# A nanobody against a bacterial putative restriction endonuclease

The starting design was a nanobody that sat against its target, a bacterial putative restriction endonuclease domain-containing protein, mainly through its CDR2 and CDR3 loops. All structures and effects on binding here were computed, not measured, and each outcome reflects how a predicted interface was rated.

Target sequence: MNWQEVCDDPTLRDLPYKIELNEWGQIVMSPATSRHSILQGLLIDVLNRLKKDGLVLPECPIQTSKGVKVPDVVWVSSLFLNEHGDETPFEKAAEVCIEVLSPSNTQQEMEEKRELYFARGAKEVWLCDEQGNLSFYDCTGPLTNSSLFPGITRIESIHLH

Starting nanobody: QVQLVESGGGSVQAGGSLRLSCAASGSLSSFLAVGWFRQAPGKEREGVAALITSNGSTYYANSVKGRFTVSLDNAKNTVYLQMNSLKPEDTALYYCAAAGPSKFRGRFFDLFKYWGQGTQVTVSA

Co-folded model of the target and the binder:
Amino acid sequence: MNWQEVCDDPTLRDLPYKIELNEWGQIVMSPATSRHSILQGLLIDVLNRLKKDGLVLPECPIQTSKGVKVPDVVWVSSLFLNEHGDETPFEKAAEVCIEVLSPSNTQQEMEEKRELYFARGAKEVWLCDEQGNLSFYDCTGPLTNSSLFPGITRIESIHLH
Amino acid sequence: QVQLVESGGGSVQAGGSLRLSCAASGSLSSFLAVGWFRQAPGKEREGVAALITSNGSTYYANSVKGRFTVSLDNAKNTVYLQMNSLKPEDTALYYCAAAGPSKFRGRFFDLFKYWGQGTQVTVSA
């Protein structure tokens, strides 16, 4: 199965699952907890208010060497959006790719996703834990802070209303 | 319910300019993006230009880059499309549109769910 077939399939529309393709073209569905969905929404709202360029979006599909992977949240510059915004999946990774952790995620799974996103040109990959704490990476390893979103350290539950 | 009303369409010779306006009944800044689509006779509707309301970043279809400029005047609650160096292939019905928050699973212009009635632009050779 290819990504266009996923987009065209009405039975896959509006499901409460994140849909990815593995390297064999098989559909992988990930259910989300309420907390995962809340953190995803907060990331989008907060980050869109902070950045003077580009756009923060949920669940943008990215073509990788191991299938179509879908970060929970991305930031793309206006240049990226103008060059790649009419692609599905994106042929290059968004400049920032963010995964919101759930109990089912393993450390190895997250490390593999980071490598795939960096291989496709991501500048930063973030992890957001269930408490809203942010961890940042670039292609050289862990970062103390994001260079693209300076000053952010966590998404606090007190932003929930 | 947001109502979008376009104006400024008309006829112009190739090389000319037009400026489209779109007034909204509700705050345009509450949307993720505002922008313009067009539909030429016998063709599917296509995205032309969009503006991200939170920061003013812009997105343009390749066919209009360098010729068209989208802008938003928050005080007047109006989005504009400045169209310069018009070509006959720009002849189309132009729609104002807005994107609300939704999950992104496709292309950027697929986010646009709210539409105006359209205004005709005709460019003669």

Residues are numbered sequentially along each chain, with no antibody scheme. The binder's Leu32, Ile52 and Phe108 gathered around target Leu55. In CDR2, Asn55 and Ser57 hydrogen-bonded to the backbone of target Gly54, while Tyr59 leaned on a target helix. In CDR3, Phe104 covered a hydrophobic patch, and Lys103 and Arg107 formed salt bridges with target Glu59 and Asp86, respectively.

Each variant was made from, and compared with, the working design, meaning the best one up to that point. Substitutions always refer to the binder.

## The aromatic contacts

Phe108→Leu changed a CDR3 residue that rested against target Leu55, Leu81 and Gly85 and shared a backbone hydrogen bond with Gly85. Predicted binding was weaker, and the substitution was dropped. The variant could not be placed reliably on the target, so its contacts are unknown. Leucine may be too small to span the surface that the ring covered.

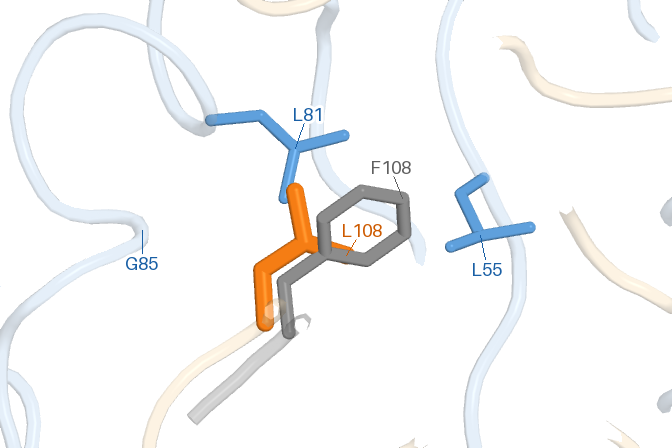
Phe108→Leu beside target Leu55, Leu81 and Gly85, with the old side chain in gray, the new one in orange and target residues in blue. Each close-up shows one of several predicted models, with close polar atoms joined by dashes; the text follows the consensus of the predictions, so the two can differ.

Ser57→Gly + Tyr59→Phe removed two hydroxyls from CDR2. Ser57 had bonded to the backbone of target Gly54, and Tyr59 had lain against target Leu81 and Asn82. The modelled interaction got much weaker, and neither substitution was kept. No dependable binding geometry emerged. Losing the serine's hydrogen bond and loosening the loop with glycine could explain this, although the tyrosine's share cannot be separated out.

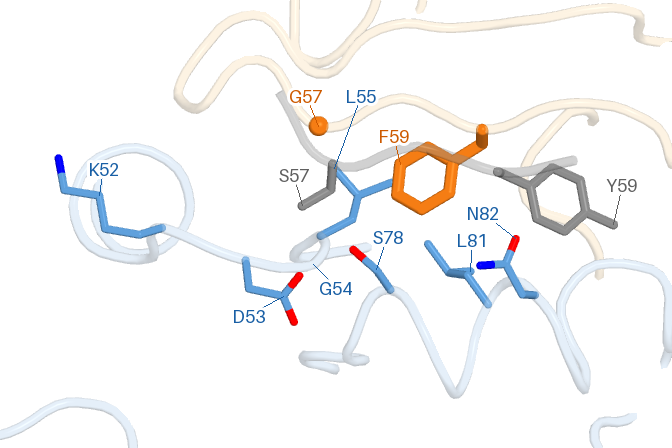
Ser57→Gly + Tyr59→Phe near target Gly54, Ser78, Leu81 and Asn82.

Phe104→Tyr added a hydroxyl to the CDR3 ring that touched target Leu57, Cys60 and Phe90. It was predicted to impair binding and was set aside. The tyrosine held no consistent contact with the target, perhaps because this nonpolar patch offered its hydroxyl no partner.

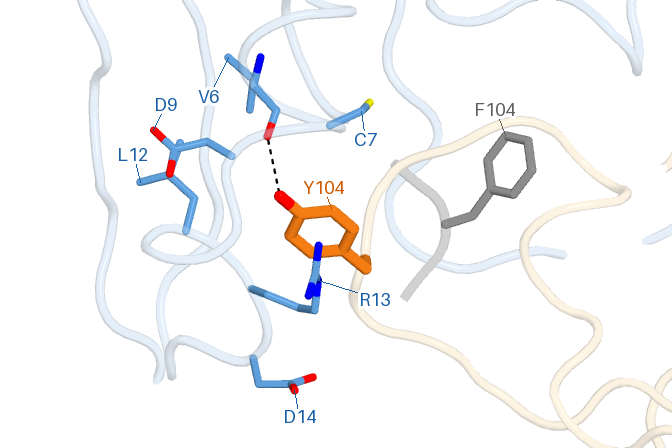
Phe104→Tyr, with the old binder laid onto the new pose, near target Val6, Cys7, Leu12 and Arg13.

Phe104→Asp replaced the same ring with a short, charged side chain. Predicted binding was far weaker, leaving the starting design in place. The variant's position on the target was uncertain, but stripping water from a carboxylate to bury it against hydrophobic residues would probably be costly.

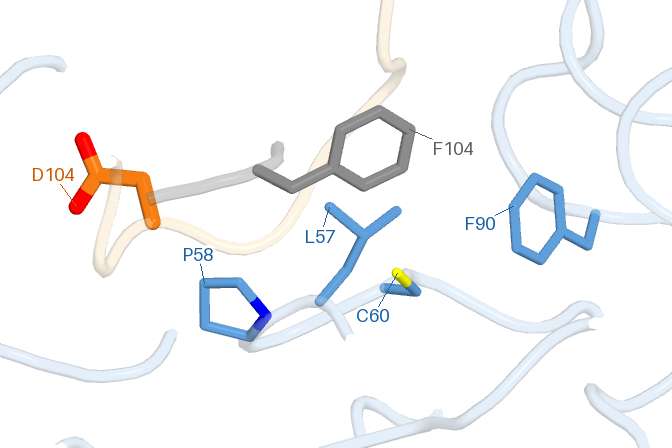
Phe104→Asp, with the variant laid onto the earlier design's pose, beside target Leu57, Pro58, Cys60 and Phe90.

## CDR2 at the target's Gly54 loop

Ser57→Thr added a methyl group to the side chain that bonded to target Gly54. The modelled interaction got stronger, and this variant became the working design. Thr57 kept the hydrogen bond and also nestled against target Gly54 and Ser78. The methyl likely filled a small gap while leaving the hydroxyl in position.

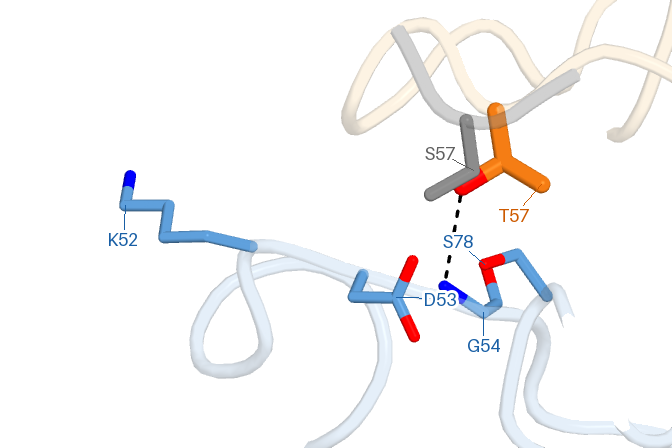
Ser57→Thr beside target Lys52, Asp53, Gly54 and Ser78.

## Around the target's N-terminal region and Asp86 loop

Arg105→Met removed a positive charge from CDR3. In the new working design, the arginine's side chain lay against target Trp3 and bonded to the backbone of target Leu12, while its own backbone bonded to target Trp3 and Thr88. Predicted binding was essentially unchanged, so arginine stayed. Met105 retained only the bond to Thr88, and binder Lys103 lost its bonds to the backbone of target Leu15 and Tyr17. The lost contacts apparently contributed little overall.

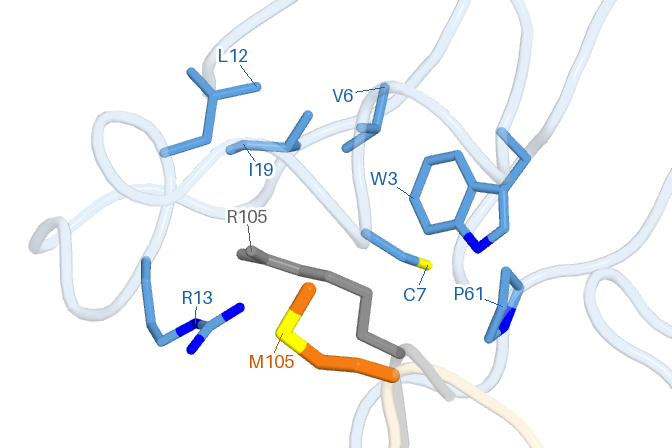
Arg105→Met among target Trp3, Val6, Cys7 and Leu12.

Tyr59→Arg replaced a CDR2 ring that by now touched target Leu81, Asn82 and Gly85 and bonded to the backbone of target Asp86. The substitution was predicted to impair binding severely and was discarded. Arg59 formed a salt bridge with Asp86, touched Leu81 and bonded to its backbone, but no longer lay against Asn82 or Gly85. Binder Lys103 also lost its bond to target Tyr17. A charge pair seemingly could not make up for the fit of a broad, rigid ring.

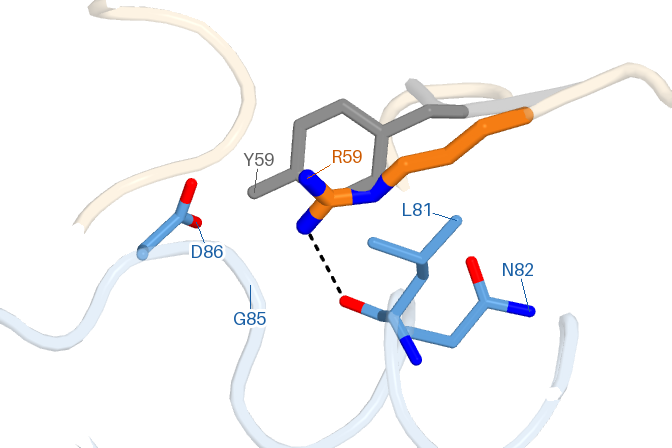
Tyr59→Arg beside target Leu81, Asn82, Gly85 and Asp86.

## Along the target's Leu55–Pro58 strand and its flanking loops

Pro101→Ile altered a CDR3 residue that had no lasting contact with the target. Predicted binding was stronger, and Ile101 joined Thr57 in the working design. The isoleucine reached target Ile44, on a helix, and Pro58, on the strand. Covering this extra nonpolar surface probably helped, and releasing proline's backbone constraint may have contributed.

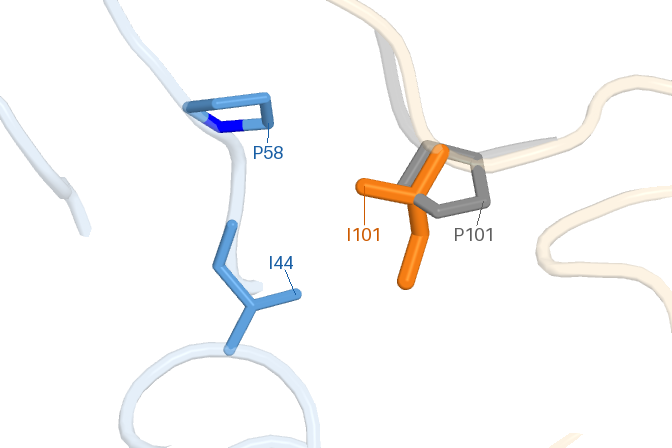
Pro101→Ile beside target Ile44 and Pro58.

Thr57→Val exchanged a hydroxyl for a methyl in the CDR2 residue that bonded to target Gly54 and touched both it and Ser78. The modelled interaction got much weaker, so threonine was retained. Valine still met Ser78 but lost the contacts with Gly54. Binder Asn55 also parted from target Asp53, and binder Thr58 lost its backbone bond to target Asn82, although binder Arg105 gained a bond to the backbone of target Tyr17. Since valine and threonine have nearly the same shape, the comparison suggests that the hydroxyl anchored this stretch of CDR2.

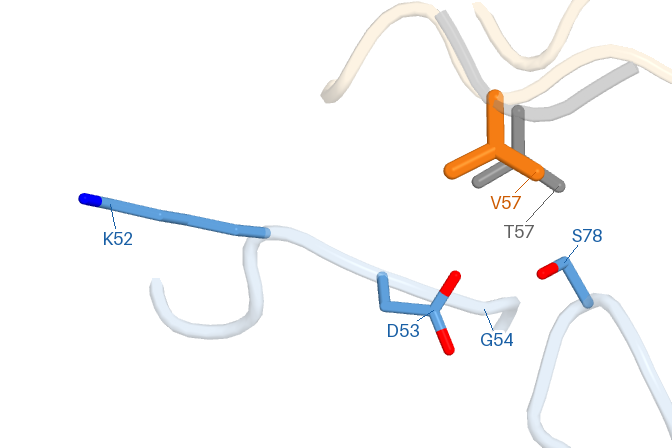
Thr57→Val beside target Lys52, Asp53, Gly54 and Ser78.

Thr58→Asp + Phe104→Leu changed CDR2 and CDR3 together. Thr58 had bonded through its backbone to target Asn82, and Phe104 at this stage touched only target Cys60. The pair was predicted to improve binding, and both were carried forward. Asp58 kept the backbone bond, while Leu104 fitted against target Leu57, Cys60 and Phe90 and made a backbone-to-backbone bond with target Pro58. Binder Asn55 lost its bond to the backbone of target Lys51. A smaller hydrophobic side chain may have let CDR3 settle closer, but neither substitution was tried alone.

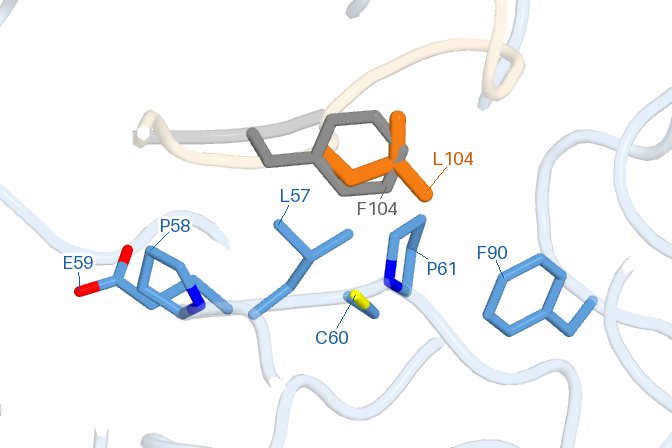
Phe104→Leu among target Leu57, Pro58, Cys60 and Phe90.

Ser102→Met + Arg105→Ile made CDR3 more hydrophobic. Ser102 had only grazed target Leu57 and Pro58, while Arg105 bonded to target Trp3, Leu12 and Thr88. Predicted binding was much weaker, and the pair was dropped. Met102 remained just as peripheral. Ile105 kept the backbone bonds to Trp3 and Thr88 and met target Cys7 but lost the bond to Leu12, and binder Leu104 slipped off target Leu57. These modest shifts do not explain so large an effect, especially as methionine at 105 had been tolerated.

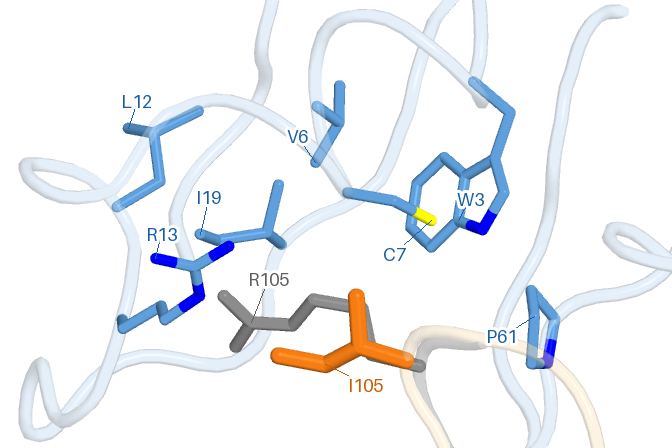
Arg105→Ile among target Trp3, Val6, Cys7 and Leu12.

Leu104→Gly removed the side chain lying on target Leu57, Cys60 and Phe90. The modelled interaction weakened sharply, and leucine stayed. Glycine merely brushed target Pro58, Glu59 and Pro61, without the backbone bond to Pro58. Binder Tyr59 lost its contacts with target Gly85 and Asp86, though binder Arg107 picked up target Glu87. Together with the tyrosine and aspartate variants, this suggests that the patch needs a substantial nonpolar side chain.

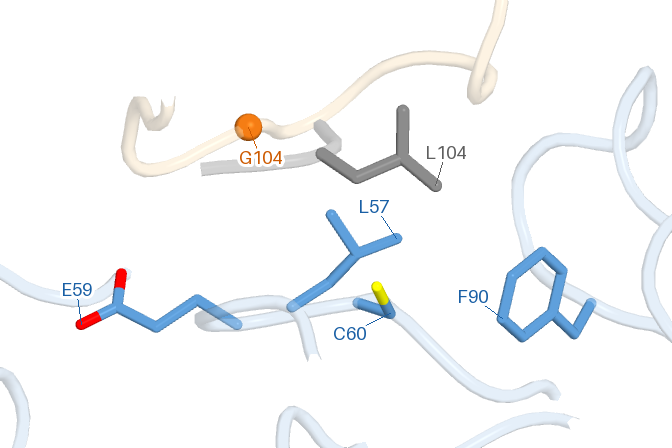
Leu104→Gly beside target Leu57, Glu59, Cys60 and Phe90.

## Around the target's Ile44–Asn48 helix

Ser54→Glu put a negative charge on a CDR2 residue that lightly touched target Asn48. Predicted binding stayed about the same, and the substitution was not adopted. Glutamate only skimmed target Asn48 and Arg49, forming no salt bridge, while binder Asn55 regained its bond to the backbone of target Lys51. The new charge probably remained mostly in water.

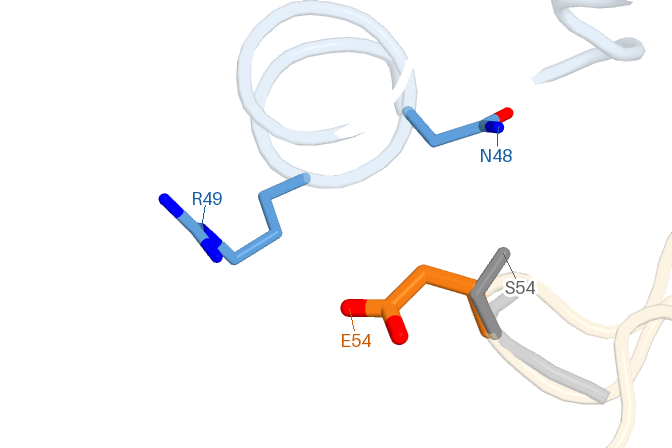
Ser54→Glu beside target Asn48 and Arg49.

Ser54→Asp placed the same charge near target Asn48 on a side chain one carbon shorter. The modelled interaction got stronger, and Asp54 entered the working design. It formed a salt bridge with target Lys51, suggesting that the shorter chain held its carboxylate where glutamate had not. Shifts elsewhere may also have mattered. Binder Leu104 gained a backbone bond with target Glu59 but left Leu57, and binder Arg107 met target Glu87. Binder Asn55 lost contact with target Lys52, and binder Arg105 lost its backbone bond to target Trp3.

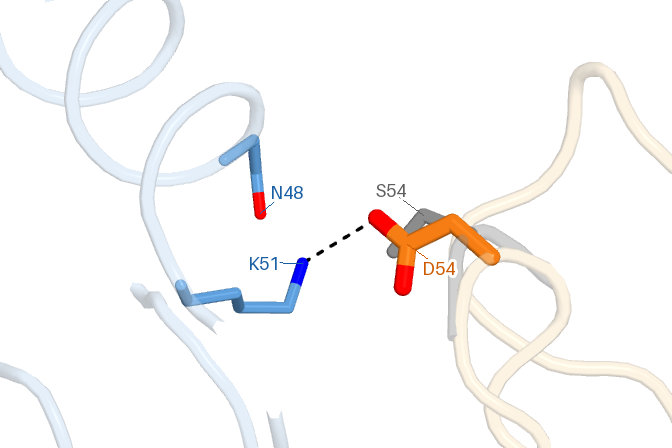
Ser54→Asp beside target Asn48 and Lys51.

Ile101→Val + Gly106→His shortened the CDR3 side chain touching target Ile44 and Pro58 and enlarged a residue whose backbone bonded to target Thr88. The combination was predicted to impair binding greatly and was rejected. No trustworthy arrangement of the complex was found. Valine may have fallen short of its partners, or histidine may have disturbed a loop shape that needed glycine, and this variant cannot distinguish the two.

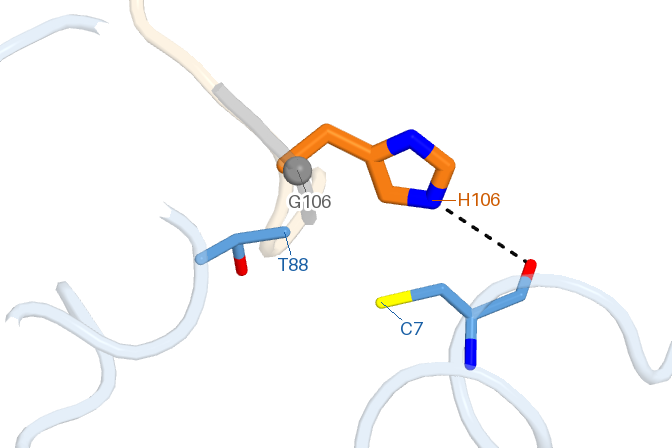
Gly106→His near target Cys7 and Thr88.

Ile101→Trp brought a much larger side chain to the position facing target Ile44 and Pro58. Predicted binding was weaker, so isoleucine remained. Tryptophan kept Ile44 and reached target Asn48 but lost Pro58. It was probably too bulky to sit between helix and strand as isoleucine had.

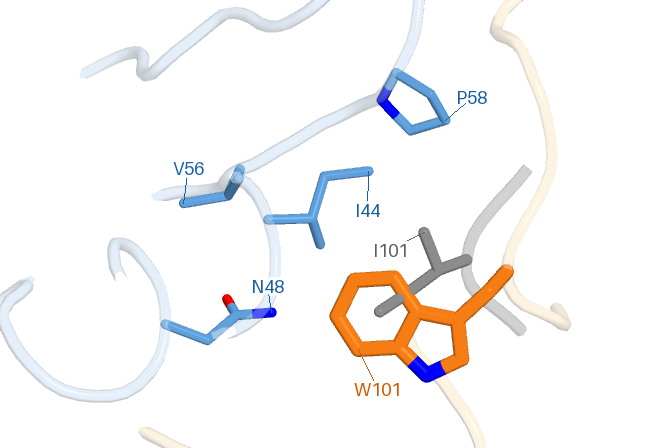
Ile101→Trp among target Ile44, Asn48, Val56 and Pro58.

## The whole interface

The best design overall carried Ser54→Asp + Ser57→Thr + Thr58→Asp + Pro101→Ile + Phe104→Leu. Its predicted binding was much stronger than the starting design's, and its interface was modelled with confidence.

Final nanobody: QVQLVESGGGSVQAGGSLRLSCAASGSLSSFLAVGWFRQAPGKEREGVAALITDNGTDYYANSVKGRFTVSLDNAKNTVYLQMNSLKPEDTALYYCAAAGISKLRGRFFDLFKYWGQGTQVTVSA

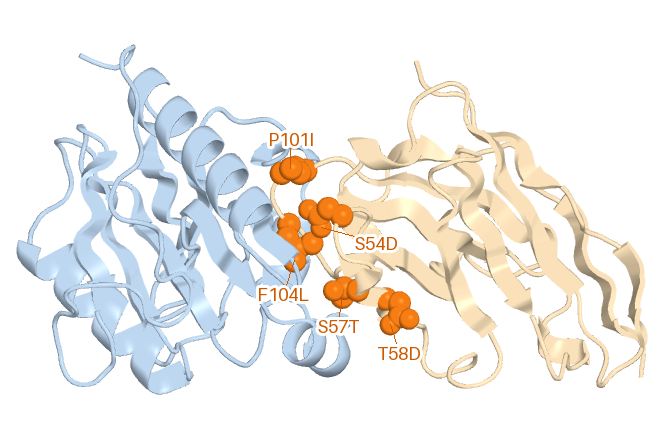
The final complex, with the target in pale blue, the binder in pale orange and the side chains that differ from the start as orange spheres.

Against this target, the predictions favor well-fitted hydrophobic side chains in CDR3. Isoleucine at binder position 101 linked target Ile44 and Pro58, and phenylalanine at 108 spanned target Leu55 and Leu81. Position 104 needed a nonpolar side chain against target Cys60 and Phe90, with leucine favored in combination with binder Asp58.

In CDR2, they favor precisely placed polar groups: a short acid at 54 for target Lys51, a threonine hydroxyl at 57 for the backbone of target Gly54, and a tyrosine at 59 along target Leu81 and Asn82. The salt bridges from binder Lys103 and Arg107 were present in both the starting and final designs, though neither position was varied.

The predictions argue against making binder position 104 polar or tiny, shrinking 108, putting tryptophan at 101, removing the hydroxyl at 57, or trading the ring at 59 for arginine, even when that adds a salt bridge.